Substitutions in a minibinder against an HTH hxlR-type domain-containing protein

Target, a bacterial HTH hxlR-type domain-containing protein: MQNFHPNGNCPIRDVLSRLGDKWSMLVLITLHTNGTMRFSDIHKTIADVSQRMLTVTLRTLESDGLVKRKVYAEVPPRVEYCLTERGLSLIPHLEGLVNWALQQMPGIMESREKNDSVQKPM

Starting binder: SKRIKAVKKAAVAKAKKGGGEKLFKRVLKAFKKYSAGNSKEAQLLIDYVLKNAKSPEDALKKLFDHVEDFSDDLDEFLKEAEEILKKA

Computed backbone of the complex, before any changes:
């Protein structure tokens, strides 16, 4: 608490900077829904992410301890990803945001359409 | 997926026409370049391919079957692989 002086930084700023792109949230939800997955399986599920962006996203999630990378030195070798306990603890909060978006999107789109059609000068 | 399958098919076909060992070595060098961030894991795939491939074309097939899971930058790897195939 004392580390969060009114003019100082707070943990939510750091979390948002690391999860600020949509790919982190989509990867976490995907792993929660499907369990342990190979990179190629995650990529097929999130079809519009580039391979490079998915690589960077997984590295960030692993670095923050939200995802665990499992390497199996079998024949052929296999690499898989799953949620850690910390990653799992974030899921209810992400699901809350997802559910809110599903419920509010029709109204958001209606408001956006009305504002865009007004053709405000820039 | 489609791009990987296309490059794999072209690489295997080129290797069957001759010079497959040289082609494989060039493609393998490109793979190492674009998997350097996970060099230990990439080496597991390399060791698997070298130990289990029956021919240069089979080595290429095995490499491309797994490259998405082990590459740091698949698009750049595929771009370089395509350039290698044009010159082969």
């Amino acid at each position: 608490m004392q580390n969060f002086h009114p003019n100082g930084n707070c943990p939510i700023r750091d979390v948002l900077s690391r999860l600020g792109d949509k790919w982190s949230m989509l990867v976490l939800i995907t792993l929660h829904t499907n369990g342990t997955m190979r990179f190629s399986d995650i990529h097929k599920t999130i079809a519009d992410v580039s391979q490079r962006m998915l690589t960077v996203t997984l590295r960030t999630l692993e670095s923050d301890g939200l995802v665990k990378r499992k390497v199996y030195a079998e024949v052929p070798p296999r690499v898989e990803y799953c949620l850690t306990e910390r990653g799992l603890s974030l899921i209810p909060h992400l699901e809350g945001l997802v559910n809110w978006a599903l419920q509010q999107m029709p109204g958001i789109m209606e408001s956006r359409e009305k504002n865009d059609s007004v053709q405000k000068p820039m | 997926s489609k791009r990987i399958k296309a490059v794999k098919k072209a690489a295997v076909a080129k290797a069957k026409k001759g010079g497959g060992e040289k082609l494989f070595k060039r493609v393998l060098k490109a793979f190492k370049k674009y998997s350097a961030g996970n060099s230990k894991e990439a080496q597991l795939l390399i060791d698997y391919v070298l130990k289990n491939a029956k021919s240069p074309e089979d080595a290429l097939k095995k490499l491309f079957d797994h490259v998405e899971d082990f590459s740091d930058d698949l698009d750049e790897f595929l771009k370089e692989a395509e350039e290698i195939l044009k010159k082969a």

All structures and binding outcomes described here were computed, not measured.

The first candidate was N38Y+H66Q+D73F. In the binder's loops, N38 had grazed target R59 and R69 and D73 had formed a salt bridge with target R52, while H66 in helix 4 had rested on target P76. Under these substitutions, predicted affinity fell sharply. The binder could not be placed reliably, leaving no contacts to explain the drop.

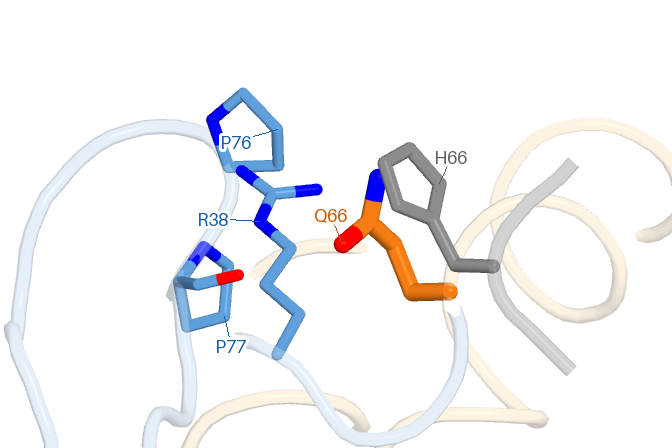
H66Q near target R38, P76 and P77, with the old side chain gray, the new one orange and target residues blue. The close-ups each come from a single predicted structure, whose polar contacts are dashed; a bond that most other predictions lack is treated as absent in the text.

N38Y+E41T changed the same loop asparagine along with E41 in helix 3, which had touched target V71 and formed a salt bridge with R69. The binder was now predicted to bind more readily, and became the best design so far. Y38 lay against target R59 and R69 and hydrogen-bonded to E62, while T41 hydrogen-bonded to target R69 and still touched V71. The tyrosine's ring and hydroxyl may have helped, though neither substitution was tested alone.

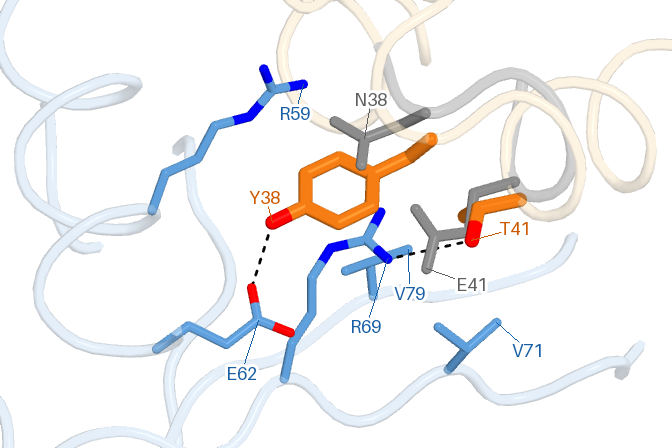
N38Y+E41T with target R59, E62, R69, V71 and V79.

Y48F+D69N altered Y48 in helix 3, which had covered target V75, P76 and P77, and D69 in helix 4, which had hydrogen-bonded to target S40. Against the best design so far, this candidate was predicted to bind more weakly. The binder moved, putting F48 against target I29, H32, I91, L94, E95 and V98, and N69 against target P106. The tyrosine's hydroxyl, the aspartate's charge or both had probably helped hold it at the original site.

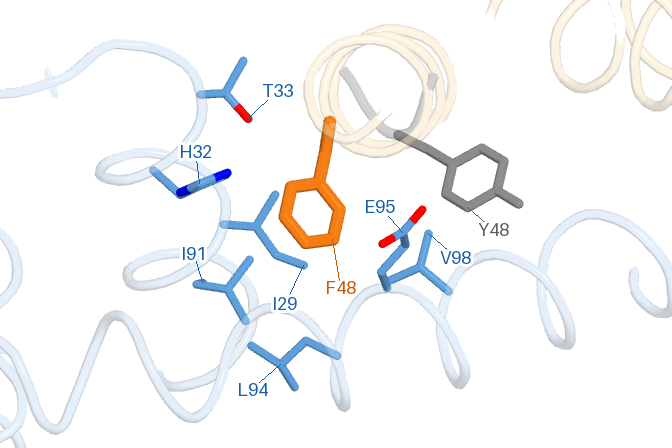
Y48F with target I29, H32, T33, I91, L94, E95 and V98, the earlier binder overlaid on the candidate's pose.

In G37L+H66Q+D73F, loop residue G37 had only brushed target R59, while H66 had met target P76 and D73 had paired with target R52. Modelled binding improved, and all three were kept. L37 lay against target R59 and hydrogen-bonded to it through the backbone, F73 leaned on target R52, and Q66 made little contact. Binder D72 also gained backbone hydrogen bonds with target Q51 and T55. Nonpolar side chains may suit the long stems of the two arginines. This design contained all of the first candidate's substitutions, so their effect apparently depended on G37L, E41T or both.

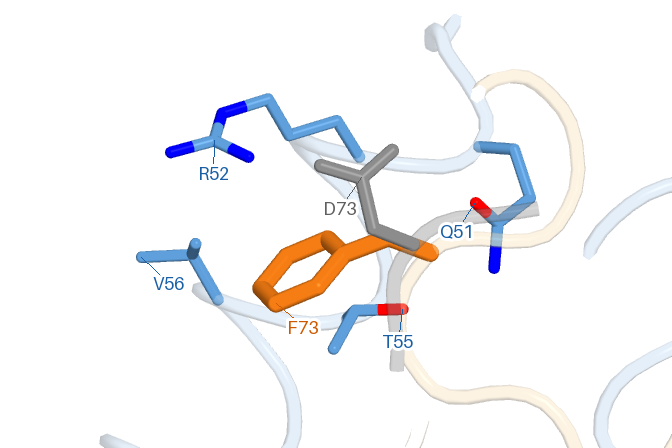
D73F with target Q51, R52, T55 and V56.

L44I+E76F replaced L44 in helix 3, which had sat against target A73 and P77, and E76 in helix 5, a salt-bridge partner of target R52. Once these were made, the predicted interaction was severely weakened. No dependable arrangement emerged; the lost charge pair or a poorer fit of the beta-branched isoleucine could have been responsible.

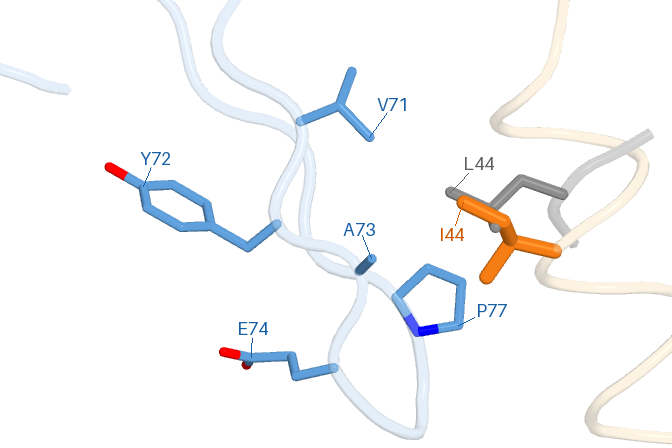
L44I with target V71, Y72, A73, E74 and P77.

Next came L37D+N52I+E68W. L37 had lain along target R59, N52 in helix 3 had skimmed target V75, and E68 in helix 4 had touched target S40. With these substitutions, computed affinity went down steeply. The binder's placement was uncertain, perhaps because leucine's nonpolar surface was gone or tryptophan crowded the interface.

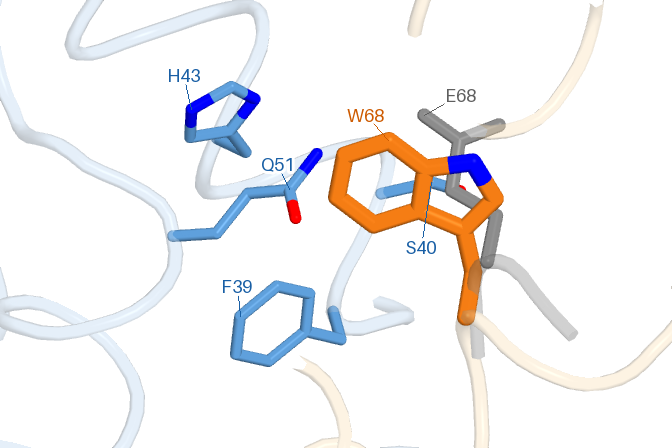
E68W with target F39, S40, H43 and Q51.

L45F+D69L changed L45 in helix 3, scarcely in contact with target P77, and D69, which had made a salt bridge with target R38 and hydrogen bonds with S40. The binder was now expected to bind far less readily. It had no reliable pose, plausibly because a leucine side chain can make none of those polar bonds, although the bulkier F45 may have contributed.

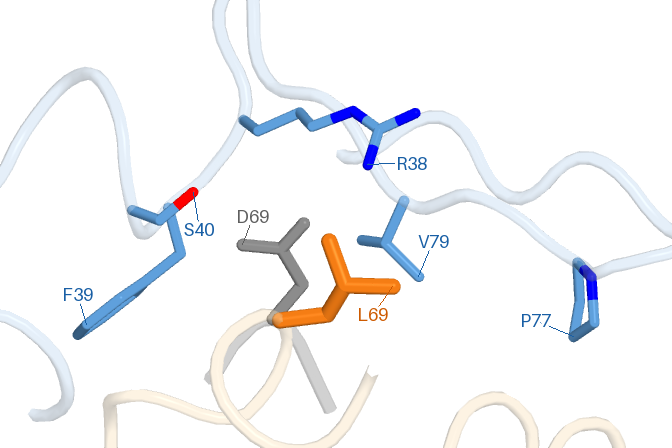
D69L overlaid on the earlier design's pose, with target R38, F39, S40, P77 and V79.

Y38R+D69I replaced that aspartate again, together with binder Y38, which had hydrogen-bonded to target E62 and leaned on R69. Compared with the best design so far, predicted binding was much weaker. No trustworthy complex resulted. All three replacements of D69 had lost ground, suggesting that its carboxylate mattered, though each came with a second substitution.

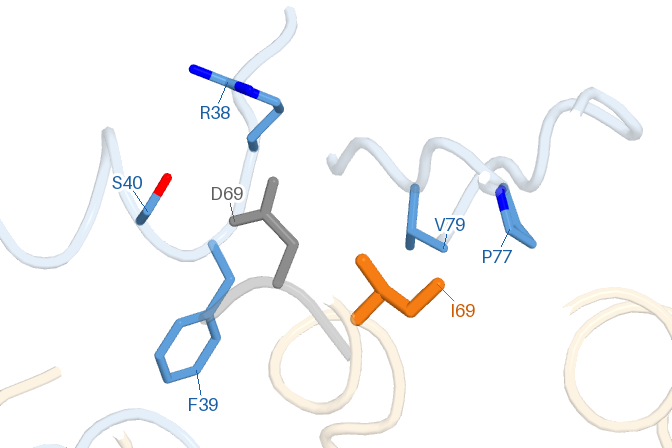
D69I with target R38, F39, S40, P77 and V79.

F70K+F73Q exchanged two rings: F70 in helix 4, which had rested on target P77, R78 and V79, and F73, which had leaned on target R52. Modelled binding worsened greatly. The binder found no clear position, and flexible polar side chains were probably poor replacements for aromatic surface at one or both sites.

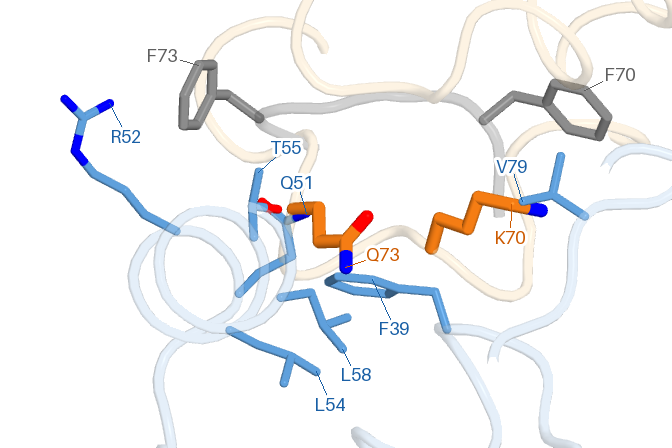
F70K+F73Q overlaid on the earlier design's pose, with target F39, Q51, R52, L54, T55, L58 and V79.

In T41M+L74S, T41 had hydrogen-bonded to target R69 and touched V71, and L74 in helix 5 had held target Q51 through packing and a backbone hydrogen bond. Once both were replaced, the predicted interaction was badly undermined. M41 reached target V79 but lost the hydrogen bond, S74 hydrogen-bonded to target Q51 without packing against it, and binder F73 came away from target R52. The new contacts apparently did not make up for those lost.

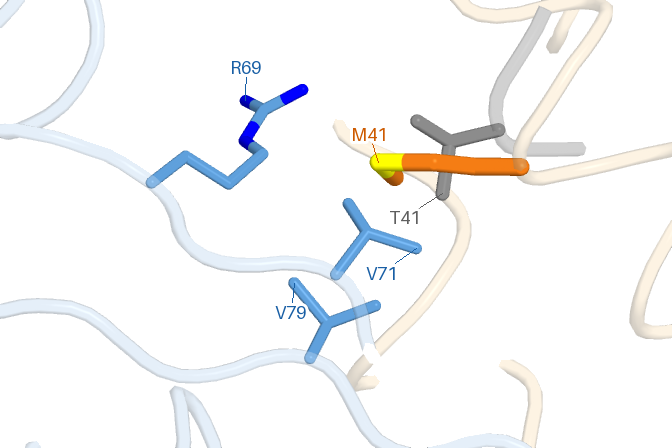
T41M with target R69, V71 and V79.

Y38N+L44F+D72K changed Y38, the partner of target E62 and R69; L44, which had touched target A73 and P77; and loop residue D72, which had made backbone hydrogen bonds with target Q51 and T55. Under these substitutions, predicted affinity dropped markedly. The complex could not be modelled with confidence. The missing tyrosine, the extra bulk of F44 or a positive charge near the target's arginines could each have played a part.

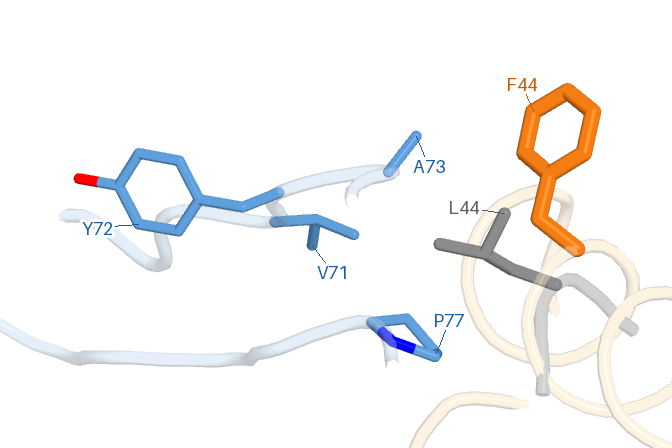
L44F overlaid on the earlier design's pose, with target V71, Y72, A73 and P77.

L37D+D75S involved L37, the partner of target R59, and D75 in helix 5, which had hardly reached target Q51. The binder was now predicted to bind much less readily. D37 formed a salt bridge with target R59 but lost the backbone hydrogen bond, S75 stayed peripheral, and binder Y38 stopped packing against target E62. These modest changes did not fully explain so large a drop. Both candidates with L37D fared badly, however, suggesting that leucine suited this arginine better than an opposite charge did.

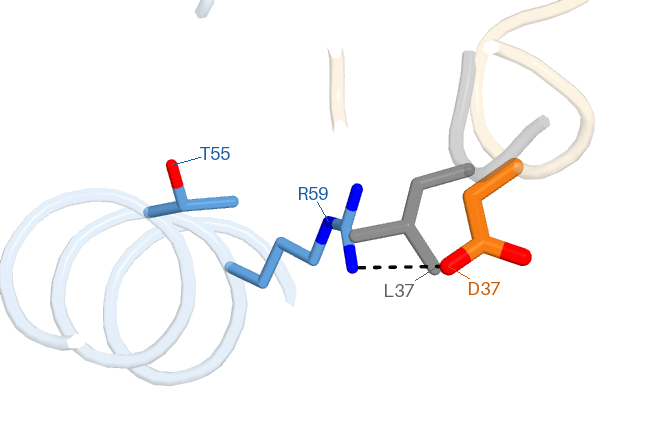
L37D with target T55 and R59.

S71T+L74Y altered two binder residues near target Q51. S71, in a loop, had only grazed it, while L74 had lain against it and made a backbone hydrogen bond. Against the best design so far, this candidate was predicted to bind more tightly, and both substitutions were kept. Y74 retained the contacts with target Q51, reached F39 and hydrogen-bonded to H43, while T71 remained marginal. The tyrosine's longer reach and hydroxyl offered a plausible explanation, but its effect was not separated from that of S71T.

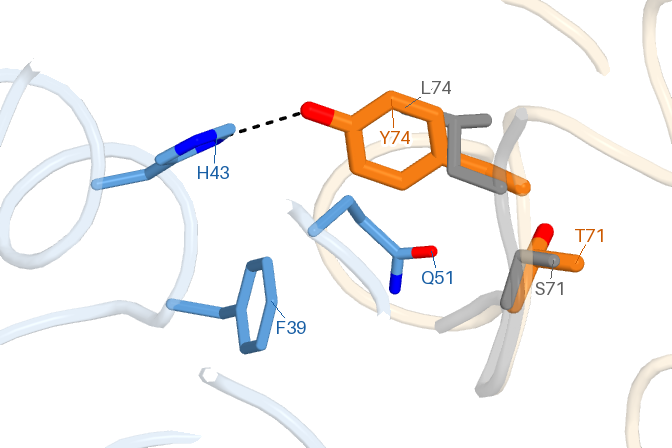
S71T+L74Y with target F39, H43 and Q51.

In Y48W+F73D, Y48 had covered target V75, P76 and P77, and F73 had rested on target R52 and T55. Computed binding worsened sharply. W48 covered the same three residues, and D73 traded the ring's packing for a salt bridge with target R52. Elsewhere, binder T41 lost contact with target R69, and binder D69 lost a hydrogen bond to target S40. The charge pair may have been worth less than the ring, or the larger tryptophan may have shifted the binder.

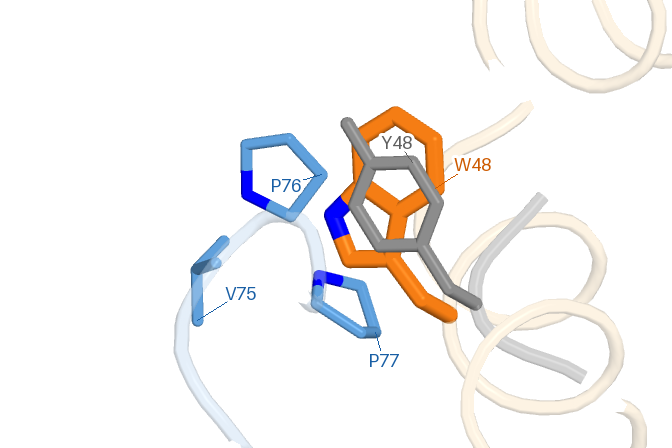
Y48W with target V75, P76 and P77.

F70V+E76W replaced F70, which had lain across target P77, R78 and V79, and E76, which had paired with target R52. Once these were made, the predicted interaction was greatly weakened. No convincing arrangement was found. Valine may have been too small to fill the ring's place, and tryptophan could not form the salt bridge.

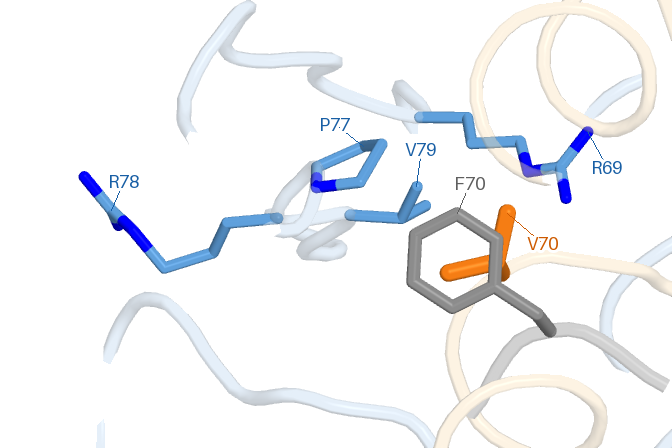
F70V with target R69, P77, R78 and V79.

L44F+Y74I+E76K changed L44, beside target A73 and P77; Y74, which had engaged target F39, H43 and Q51; and E76, the partner of target R52. Under these substitutions, expected affinity fell steeply. The binder had no dependable placement. K76 may have repelled target R52, I74 lacked the hydroxyl for target H43, and F44 may have been too bulky.

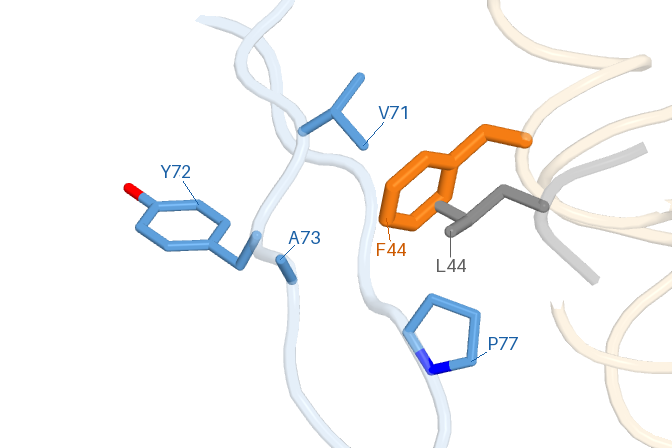
L44F with target V71, Y72, A73 and P77.

The best design overall was the S71T+L74Y candidate, which differed from the start by G37L+N38Y+E41T+H66Q+S71T+D73F+L74Y. It was predicted to bind far better than the starting binder, and its interface was modelled with confidence.

Final binder: SKRIKAVKKAAVAKAKKGGGEKLFKRVLKAFKKYSALYSKTAQLLIDYVLKNAKSPEDALKKLFDQVEDFTDFYDEFLKEAEEILKKA

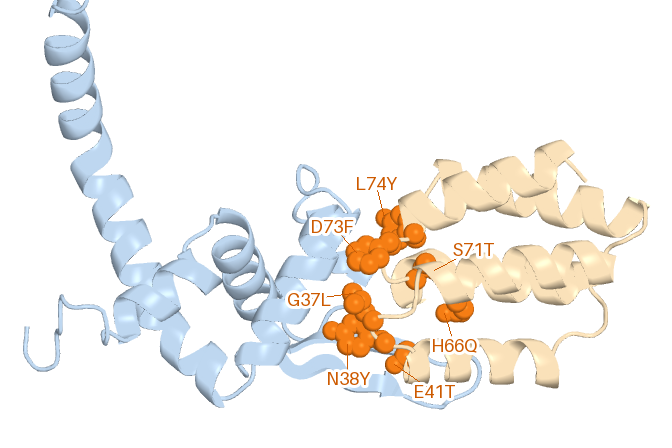
The whole final complex, with the target pale blue, the binder pale orange and the side chains that differ from the start as orange spheres.

For this target, the predictions favored nonpolar or aromatic side chains against two of its arginines: binder L37 on target R59, and binder F73 on target R52 and T55. They favored tyrosines that both packed and hydrogen-bonded, Y38 at target E62 and R69 and Y74 at target F39, H43 and Q51, along with the small polar T41 at target R69. Binder L44, Y48 and F70 supplied a leucine and two rings to cover the target's stretch from A73 to V79. Acidic side chains were preferred at binder D69, for target R38 and S40, and at binder E76, for target R52.

Because substitutions always came in groups, the preference at any one position remained an inference. On that basis, the predictions argued against removing either of those acids, against aspartate at binder positions 37 and 73 even where it formed a salt bridge, against reshaping L44 or Y48, and against giving up the rings at binder positions 38, 70 and 74.